# Shaping a minibinder for the bacterial ribonuclease P protein

The target was the protein component of bacterial ribonuclease P, the enzyme that trims the 5′ ends of precursor tRNAs. The binding site spanned strands, helices and loops, with hydrophobic side chains set among many arginines and lysines.

Target sequence: MEQLDNRFPAERRLRKRRDFIKCKQMGRIIHTSHFLVFALKRDDEQVRLGVTVSRRVGGAVTRNRVKRLIREFFRTRQQQLPKGFDLSIIAKGHAGNIDLATVCSELEVLLRPEVYEKKRLKRSCSGKS

Starting binder, 63 residues in three helices: SEEELYRAMFKIALKLVKKYKKEEIIQKILENISKLVEGNPEVKKYFDTFRDIVDDVIEHFNQ

In silico complex, binder last:
Amino acid sequence: MEQLDNRFPAERRLRKRRDFIKCKQMGRIIHTSHFLVFALKRDDEQVRLGVTVSRRVGGAVTRNRVKRLIREFFRTRQQQLPKGFDLSIIAKGHAGNIDLATVCSELEVLLRPEVYEKKRLKRSCSGKS
Amino acid sequence: SEEELYRAMFKIALKLVKKYKKEEIIQKILENISKLVEGNPEVKKYFDTFRDIVDDVIEHFNQ
Repeated sequence: MEQLDNRFPAERRLRKRRDFIKCKQMGRIIHTSHFLVFALKRDDEQVRLGVTVSRRVGGAVTRNRVKRLIREFFRTRQQQLPKGFDLSIIAKGHAGNIDLATVCSELEVLLRPEVYEKKRLKRSCSGKS
Repeated sequence: SEEELYRAMFKIALKLVKKYKKEEIIQKILENISKLVEGNPEVKKYFDTFRDIVDDVIEHFNQ
């Protein structure tokens, strides 16, 4: 658990605007009470994580605490996560008092491979209008 | 669908941030709209989600 893991540095963020835009436009969208998650399949086995905390959450100290809780979930669950995804996570404005237990409970959905599958069209998708 | 809504919000947020560039201006626009929707809880809920998406775009394009 306390392995020297330089594979968690900030450069594992979604930094390139092209990659950020692609994730938002094409990724699977997973919505929880406190989080909005975009997940896009990669061509390799890497996992990249981007975390944004809404300004409505509070000041910098509060927002950094929330970021830390999200990253703690990923650190402790990394072997259980499906591999090969760009993940972009937005903590919604009411997440200011969230604790680790709630973060873990909500984000555990990301450990299920089926949540990353695109929804098939639920209704008829054929036809021109 | 709900996914189409979130993708539309992202597209609009991206246009907004590219147009005004300065976060101060963007936040003033958002605050003014927030006042207009304050009396409708369902609309406010979706607008707050939009504000959260705008913050995400600003963080990636704020240079």

All structures and binding effects described here were computed, and none was tested experimentally. Each design added binder mutations to the working design, the best one so far, and was compared with it.

## Design 1

Tyr6Phe + Asp52Tyr + Asp56Leu was predicted to be strongly deleterious. No reliable complex emerged, so only the old contacts offered clues. In helix 1, Tyr6 had hydrogen-bonded to target His31. In helix 3, Asp52 and Asp56 had formed salt bridges with target Arg56 and Lys24, respectively. Removing both acids probably suited this basic surface poorly.

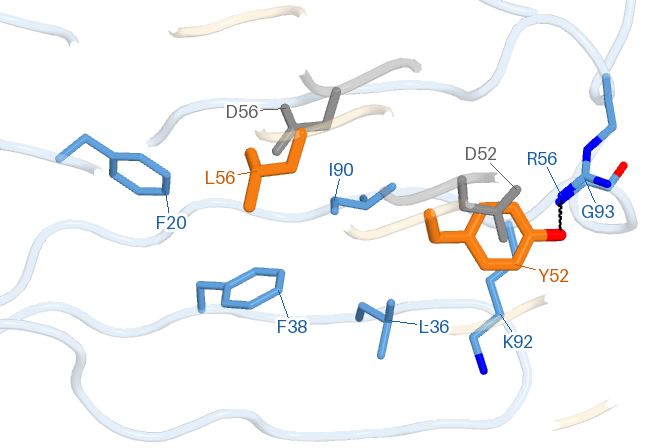
Asp52Tyr and Asp56Leu with target residues including Phe20, Arg56 and Ile90 (old side chains gray, new ones orange, target residues blue). Only one of the repeated predictions is pictured each time, with dashes for its possible hydrogen bonds; a bond that most other predictions lack is treated as absent in the text.

## Design 2

Glu4Asp + His60Asp was predicted to be beneficial. Position 4 made no lasting contact either way. In helix 3, Asp60 gave up the histidine's hydrogen bond to the backbone of target Leu14, stayed against target Phe20 and gained a salt bridge with target Lys24. That charge pair was the likeliest explanation, although it was not tested alone. Both mutations entered the working design.

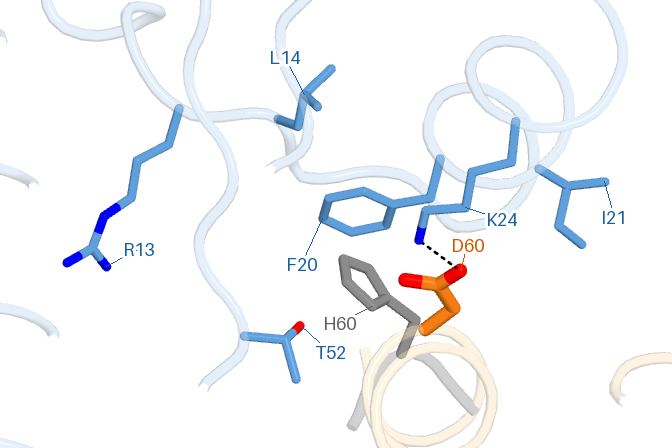
His60Asp with target Leu14, Phe20 and Lys24.

## Design 3

For Arg51Glu + Asp52Arg, the predicted effect was strongly negative, and the binder could not be placed with confidence. Both original residues had touched target Arg56, and Asp52 had also hydrogen-bonded to target Ser54 and the Gly93 backbone. An acid one position earlier apparently could not replace that network.

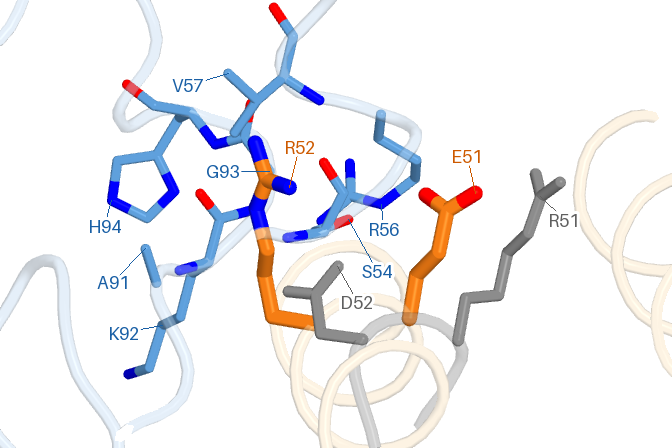
Arg51Glu and Asp52Arg, overlaid on the earlier design's pose, with target Ser54, Arg56 and Lys92.

## Design 4

Asp56Leu + Gln63Ala was predicted to be deleterious. Leu56 added packing against target Phe38 but lacked the salt bridge to Lys24 and the hydrogen bond to Thr52. At the binder's C-terminus, Ala63 lost contact with target Phe20. Extra hydrophobic contact seemed insufficient to repay these losses.

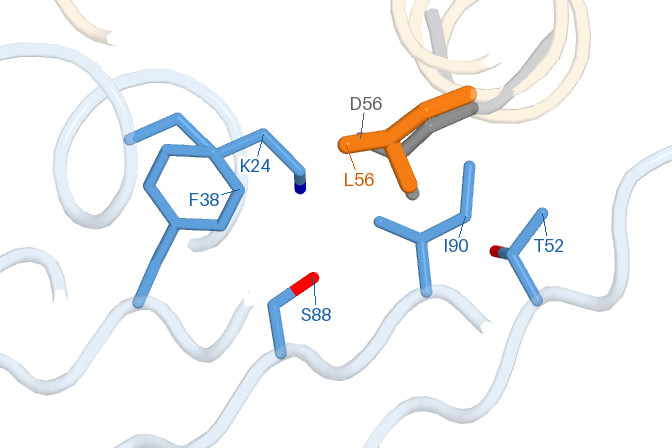
Asp56Leu with target Lys24, Phe38, Thr52 and Ile90.

## Design 5

Glu3Arg + Leu14Phe, both in helix 1, had a negative predicted effect. Glu3 had paired with target Arg28 and hydrogen-bonded to the Ile29 backbone. Arg3 lost both interactions and brought a positive charge near Arg28, the more evident liability. Phe14 touched target Ile21, as leucine had.

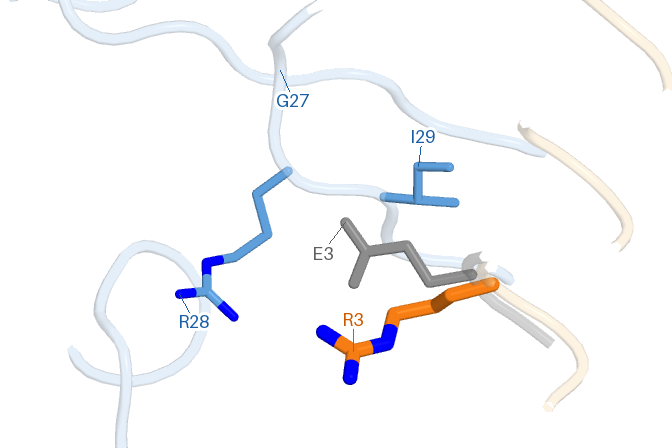
Glu3Arg with target Gly27, Arg28 and Ile29.

## Design 6

Tyr6Phe + Arg7Asp + Asp55Glu was predicted to be deleterious. Phe6 preserved the existing packing. Arg7, however, had donated hydrogen bonds to the backbone of target Lys24, Gln25 and Gly27, whereas the short Asp7 only grazed the surface. Glu55 lost a hydrogen bond to target Ser54. Adding an acid was apparently no help where the target offered backbone acceptors.

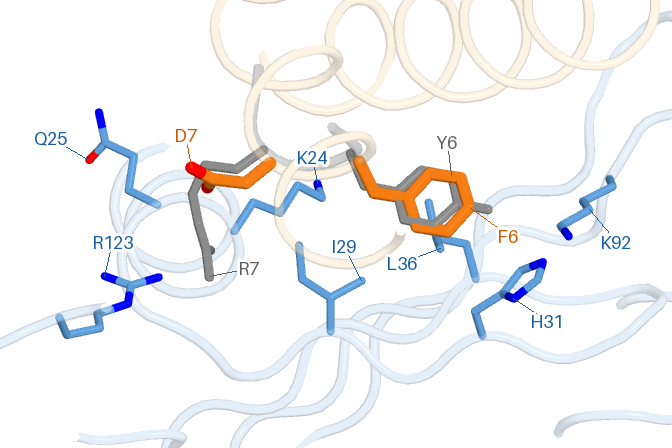
Arg7Asp and Tyr6Phe with target Lys24, Gln25, Ile29 and His31.

## Design 7

The predicted effect of Gln27Arg + Asp55Lys was negative. Gln27, in helix 2, had scarcely reached target Arg55, while Asp55 had hydrogen-bonded to that residue's backbone and to Ser54. Those bonds disappeared, and both new side chains placed positive charge near Arg55, probably causing repulsion.

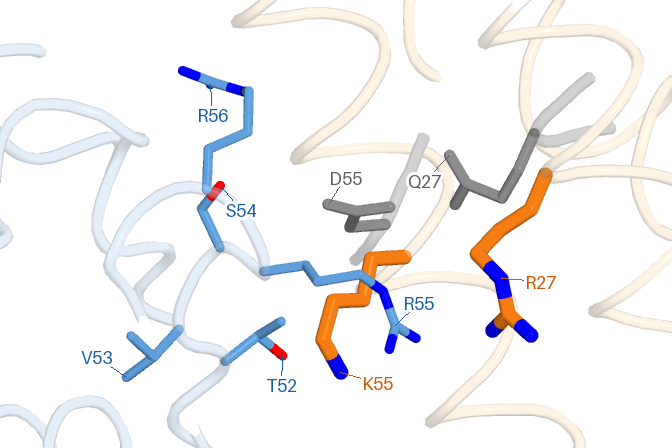
Asp55Lys and Gln27Arg with target Thr52, Ser54 and Arg55.

## Design 8

Glu3Met + Tyr6Leu + Asp52Ser was predicted to be deleterious. Met3 kept only its packing against target Ile29, and Leu6 no longer reached target His31. Ser52 touched target Lys92 but reproduced none of the aspartate's polar contacts. The loss of two salt bridges plausibly explained the result.

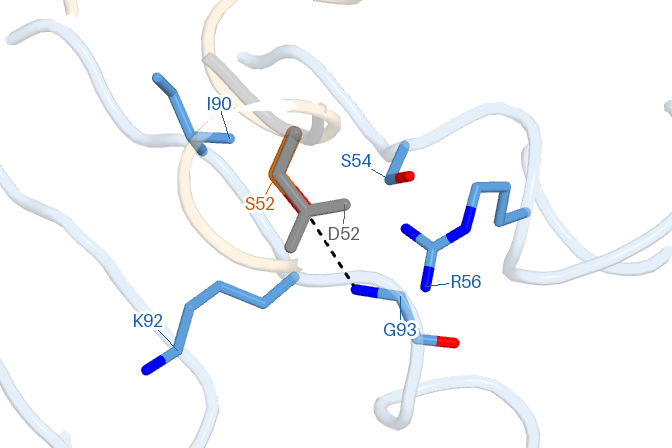
Asp52Ser with target Ser54, Arg56, Lys92 and Gly93.

## Design 9

Glu2Asn + Glu3Leu + Glu23Lys had a strongly negative predicted effect. Asn2 lost the hydrogen bond to target His31, Leu3 lost the salt bridge to target Arg28, and Lys23, in helix 2, lost the one to target Arg55. Three acidic contacts vanished together, so their separate costs were unknown.

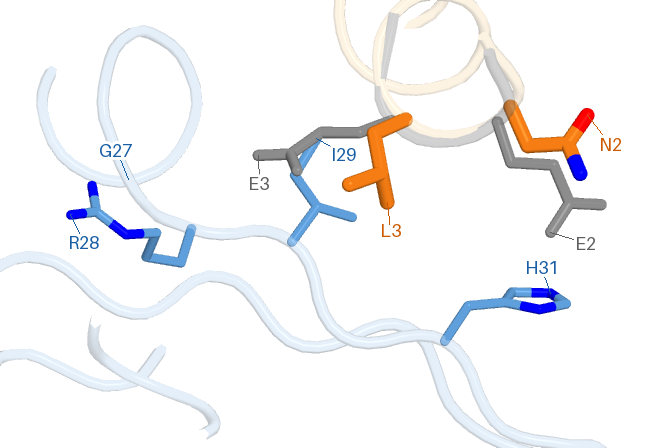
Glu3Leu and Glu2Asn with target Arg28, Ile29 and His31.

## Design 10

Tyr6Leu + Lys11Asn + Glu59Lys had a positive predicted effect. Leu6 retained packing against target Ile29 and Leu36, while binder Glu2 now packed against His31. Asn11 hydrogen-bonded to target Gln25, where lysine had made no stable contact. In helix 3, Lys59 replaced a marginal contact with packing against target Thr52 and a hydrogen bond to the Val51 backbone.

These gains may have outweighed the closeness of Lys59 to target Lys67 and Arg71, though no single mutation could be credited. All three joined the working design.

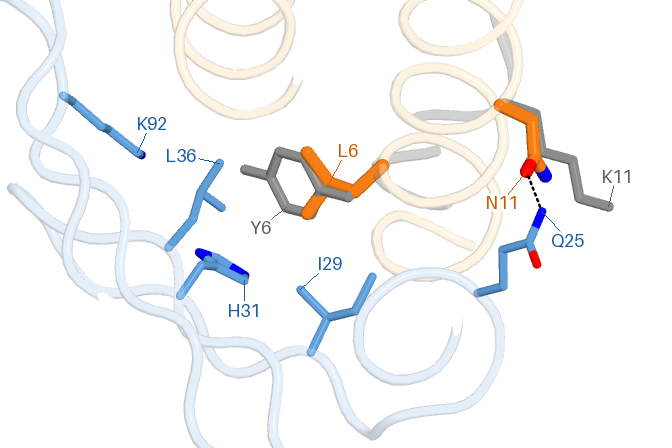
Tyr6Leu and Lys11Asn with target Gln25, Ile29, His31 and Leu36.

## Design 11

Glu2Asp + Arg7Leu was predicted to be strongly deleterious. The shorter Asp2 touched target His31 without hydrogen-bonding to it. Leu7 packed against target Gln25 but could not supply arginine's three backbone hydrogen bonds. Together with design 6, this suggested that position 7 needed a long hydrogen-bond donor.

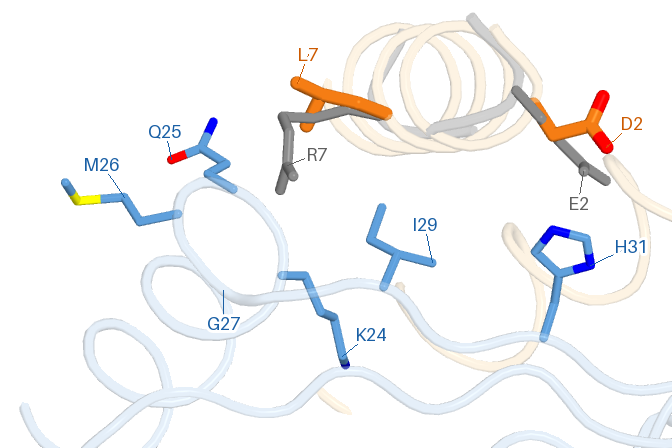
Arg7Leu and Glu2Asp with target Lys24, Gln25, Gly27 and His31.

## Design 12

With Phe10His + Asp52Arg + Ile53Phe, the predicted effect was strongly negative, and no dependable binding pose was found. Phe10 had rested against target Ile21, Lys24 and Gln25, and Ile53 against target Leu36. Disturbed packing may have contributed, but Asp52Arg had also accompanied the loss of a pose in design 3.

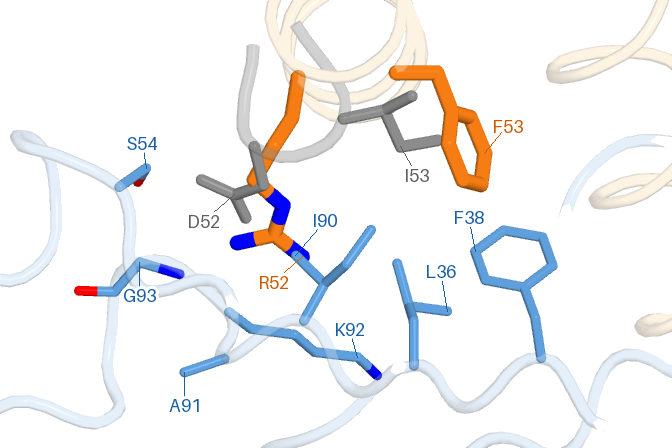
Asp52Arg and Ile53Phe with target Leu36, Ser54, Ile90 and Lys92.

## Design 13

Asp56Gln + Phe61Tyr + Gln63Leu was predicted to be deleterious. Gln56 kept the hydrogen bond to target Thr52 but could not form a salt bridge with Lys24. Tyr61 gained contact with target Ile21 and lost a backbone hydrogen bond to Arg17. Leu63 and the unchanged Asp60 both left target Phe20. The losses apparently outweighed the new packing.

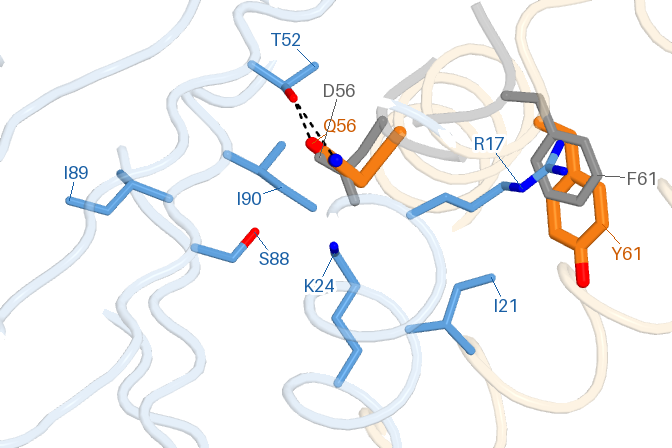
Asp56Gln and Phe61Tyr with target Arg17, Ile21, Lys24 and Thr52.

## Design 14

A strongly negative effect was predicted for Leu6Trp + Asp48Trp + Gln63Val. Trp6 reached no more target residues than leucine had. In helix 3, Trp48 exchanged a salt bridge with target Arg56 for a backbone hydrogen bond, while Val63 left target Phe20. Binder Glu23 also lost its salt bridge to target Arg55. Added bulk seemed a poor substitute for charge pairing.

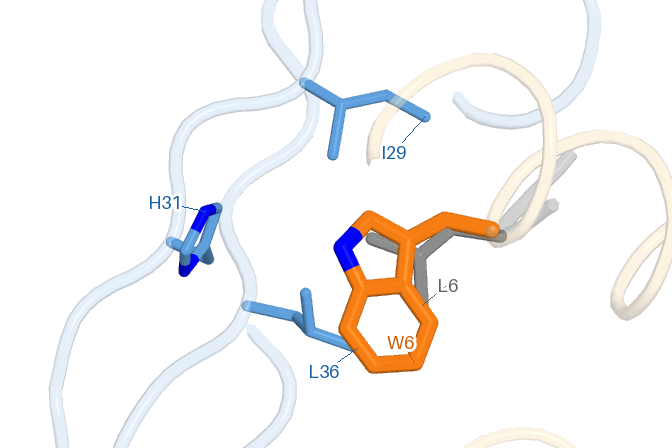
Leu6Trp with target Ile29, His31 and Leu36.

## Design 15

Glu3Val + Asp56Asn + Phe61Leu was predicted to be strongly deleterious. Val3 lost glutamate's polar contacts, and Leu61 touched target Ile21 instead of Arg17. Asn56 hydrogen-bonded to target Lys24 and Thr52 but lacked aspartate's charge. Again two salt bridges were gone, a likely part of the cost.

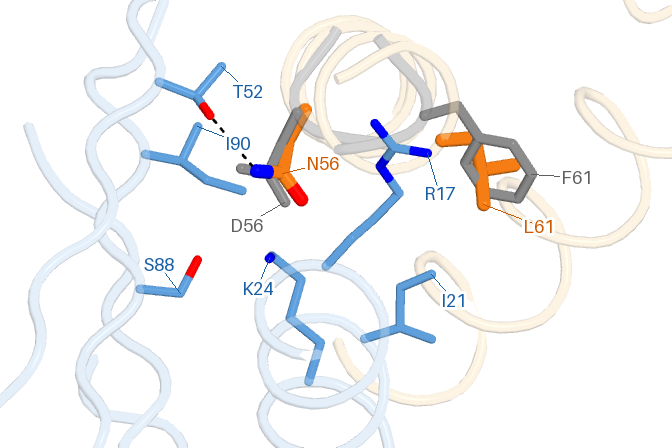
Asp56Asn and Phe61Leu with target Arg17, Ile21, Lys24 and Thr52.

## Design 16

Arg51Met + Asp56Glu had a negative predicted effect. Glu56 kept the salt bridge to target Lys24 and added a hydrogen bond to Ser88, and Met51 stayed against target Arg56. These contacts did not explain the decline. Nearby shifts may have mattered: binder Asp48 lost its salt bridge to target Arg56, while Asp55 gained one but released target Ser54.

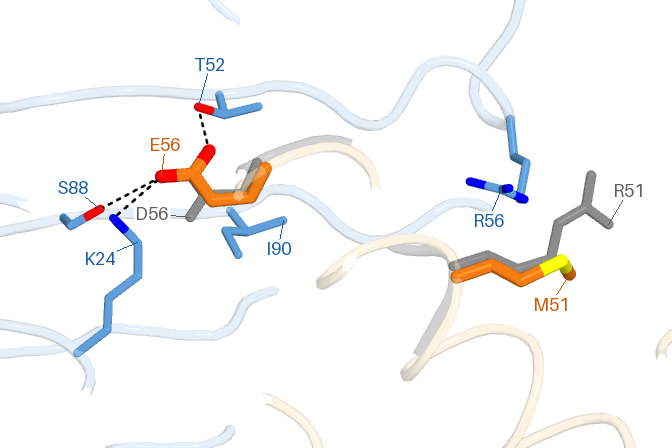
Asp56Glu and Arg51Met with target Lys24, Thr52, Arg56 and Ser88.

## Design 17

Glu3Trp + Leu14Met was predicted to be strongly deleterious. Met14 preserved contact with target Ile21. Trp3 spread across target Ile29, His31 and Leu36 but lost the Arg28 salt bridge and the Ile29 backbone hydrogen bond. As with the other replacements for Glu3, packing apparently did not compensate.

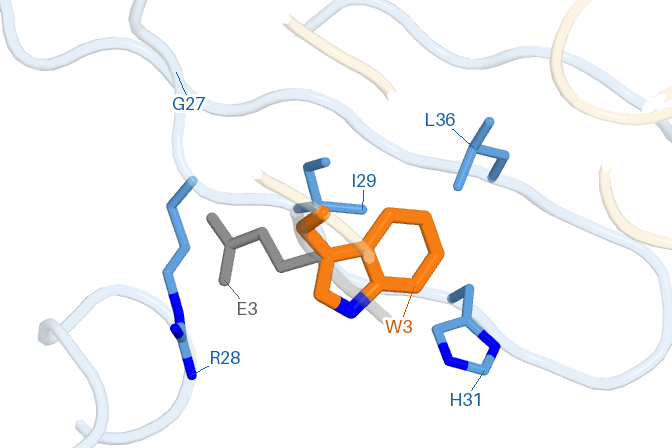
Glu3Trp with target Arg28, Ile29, His31 and Leu36.

## What the target wants from a binder

Design 10 was the best overall, with a confidently modeled interface and better predicted binding than the start. It carried Glu4Asp + Tyr6Leu + Lys11Asn + Glu59Lys + His60Asp.

Final sequence: SEEDLLRAMFNIALKLVKKYKKEEIIQKILENISKLVEGNPEVKKYFDTFRDIVDDVIKDFNQ

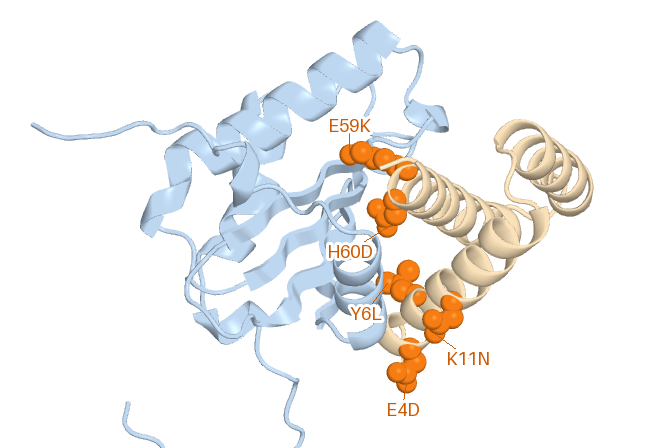
The final complex, with the target pale blue, the binder pale orange and side chains that differ from the start as orange spheres.

Because mutations were always combined, preferences at single positions remained inferences. The predictions favored acids facing the target's basic residues: binder Glu3 against Arg28, Glu23 against Arg55, Asp48 and Asp52 against Arg56, and Asp56 and Asp60 against Lys24. Short aspartates seemed best at binder positions 55 and 56, where they hydrogen-bonded to target Ser54 and Thr52, respectively.

Positive charge had a place where it bonded to the target's backbone, as binder Arg7 and Lys59 did. Glu2 and Asn11 supplied further hydrogen bonds, to target His31 and Gln25. Hydrophobic Leu6, Phe10, Leu14 and Ile53 covered target Ile21, Ile29 and Leu36, while Phe61 rested against target Arg17.

The predictions favored keeping these polar contacts over adding bulk, and argued against removing Arg7, placing positive charges beside target Arg28 or Arg55, or trading salt-bridging acids for neutral side chains.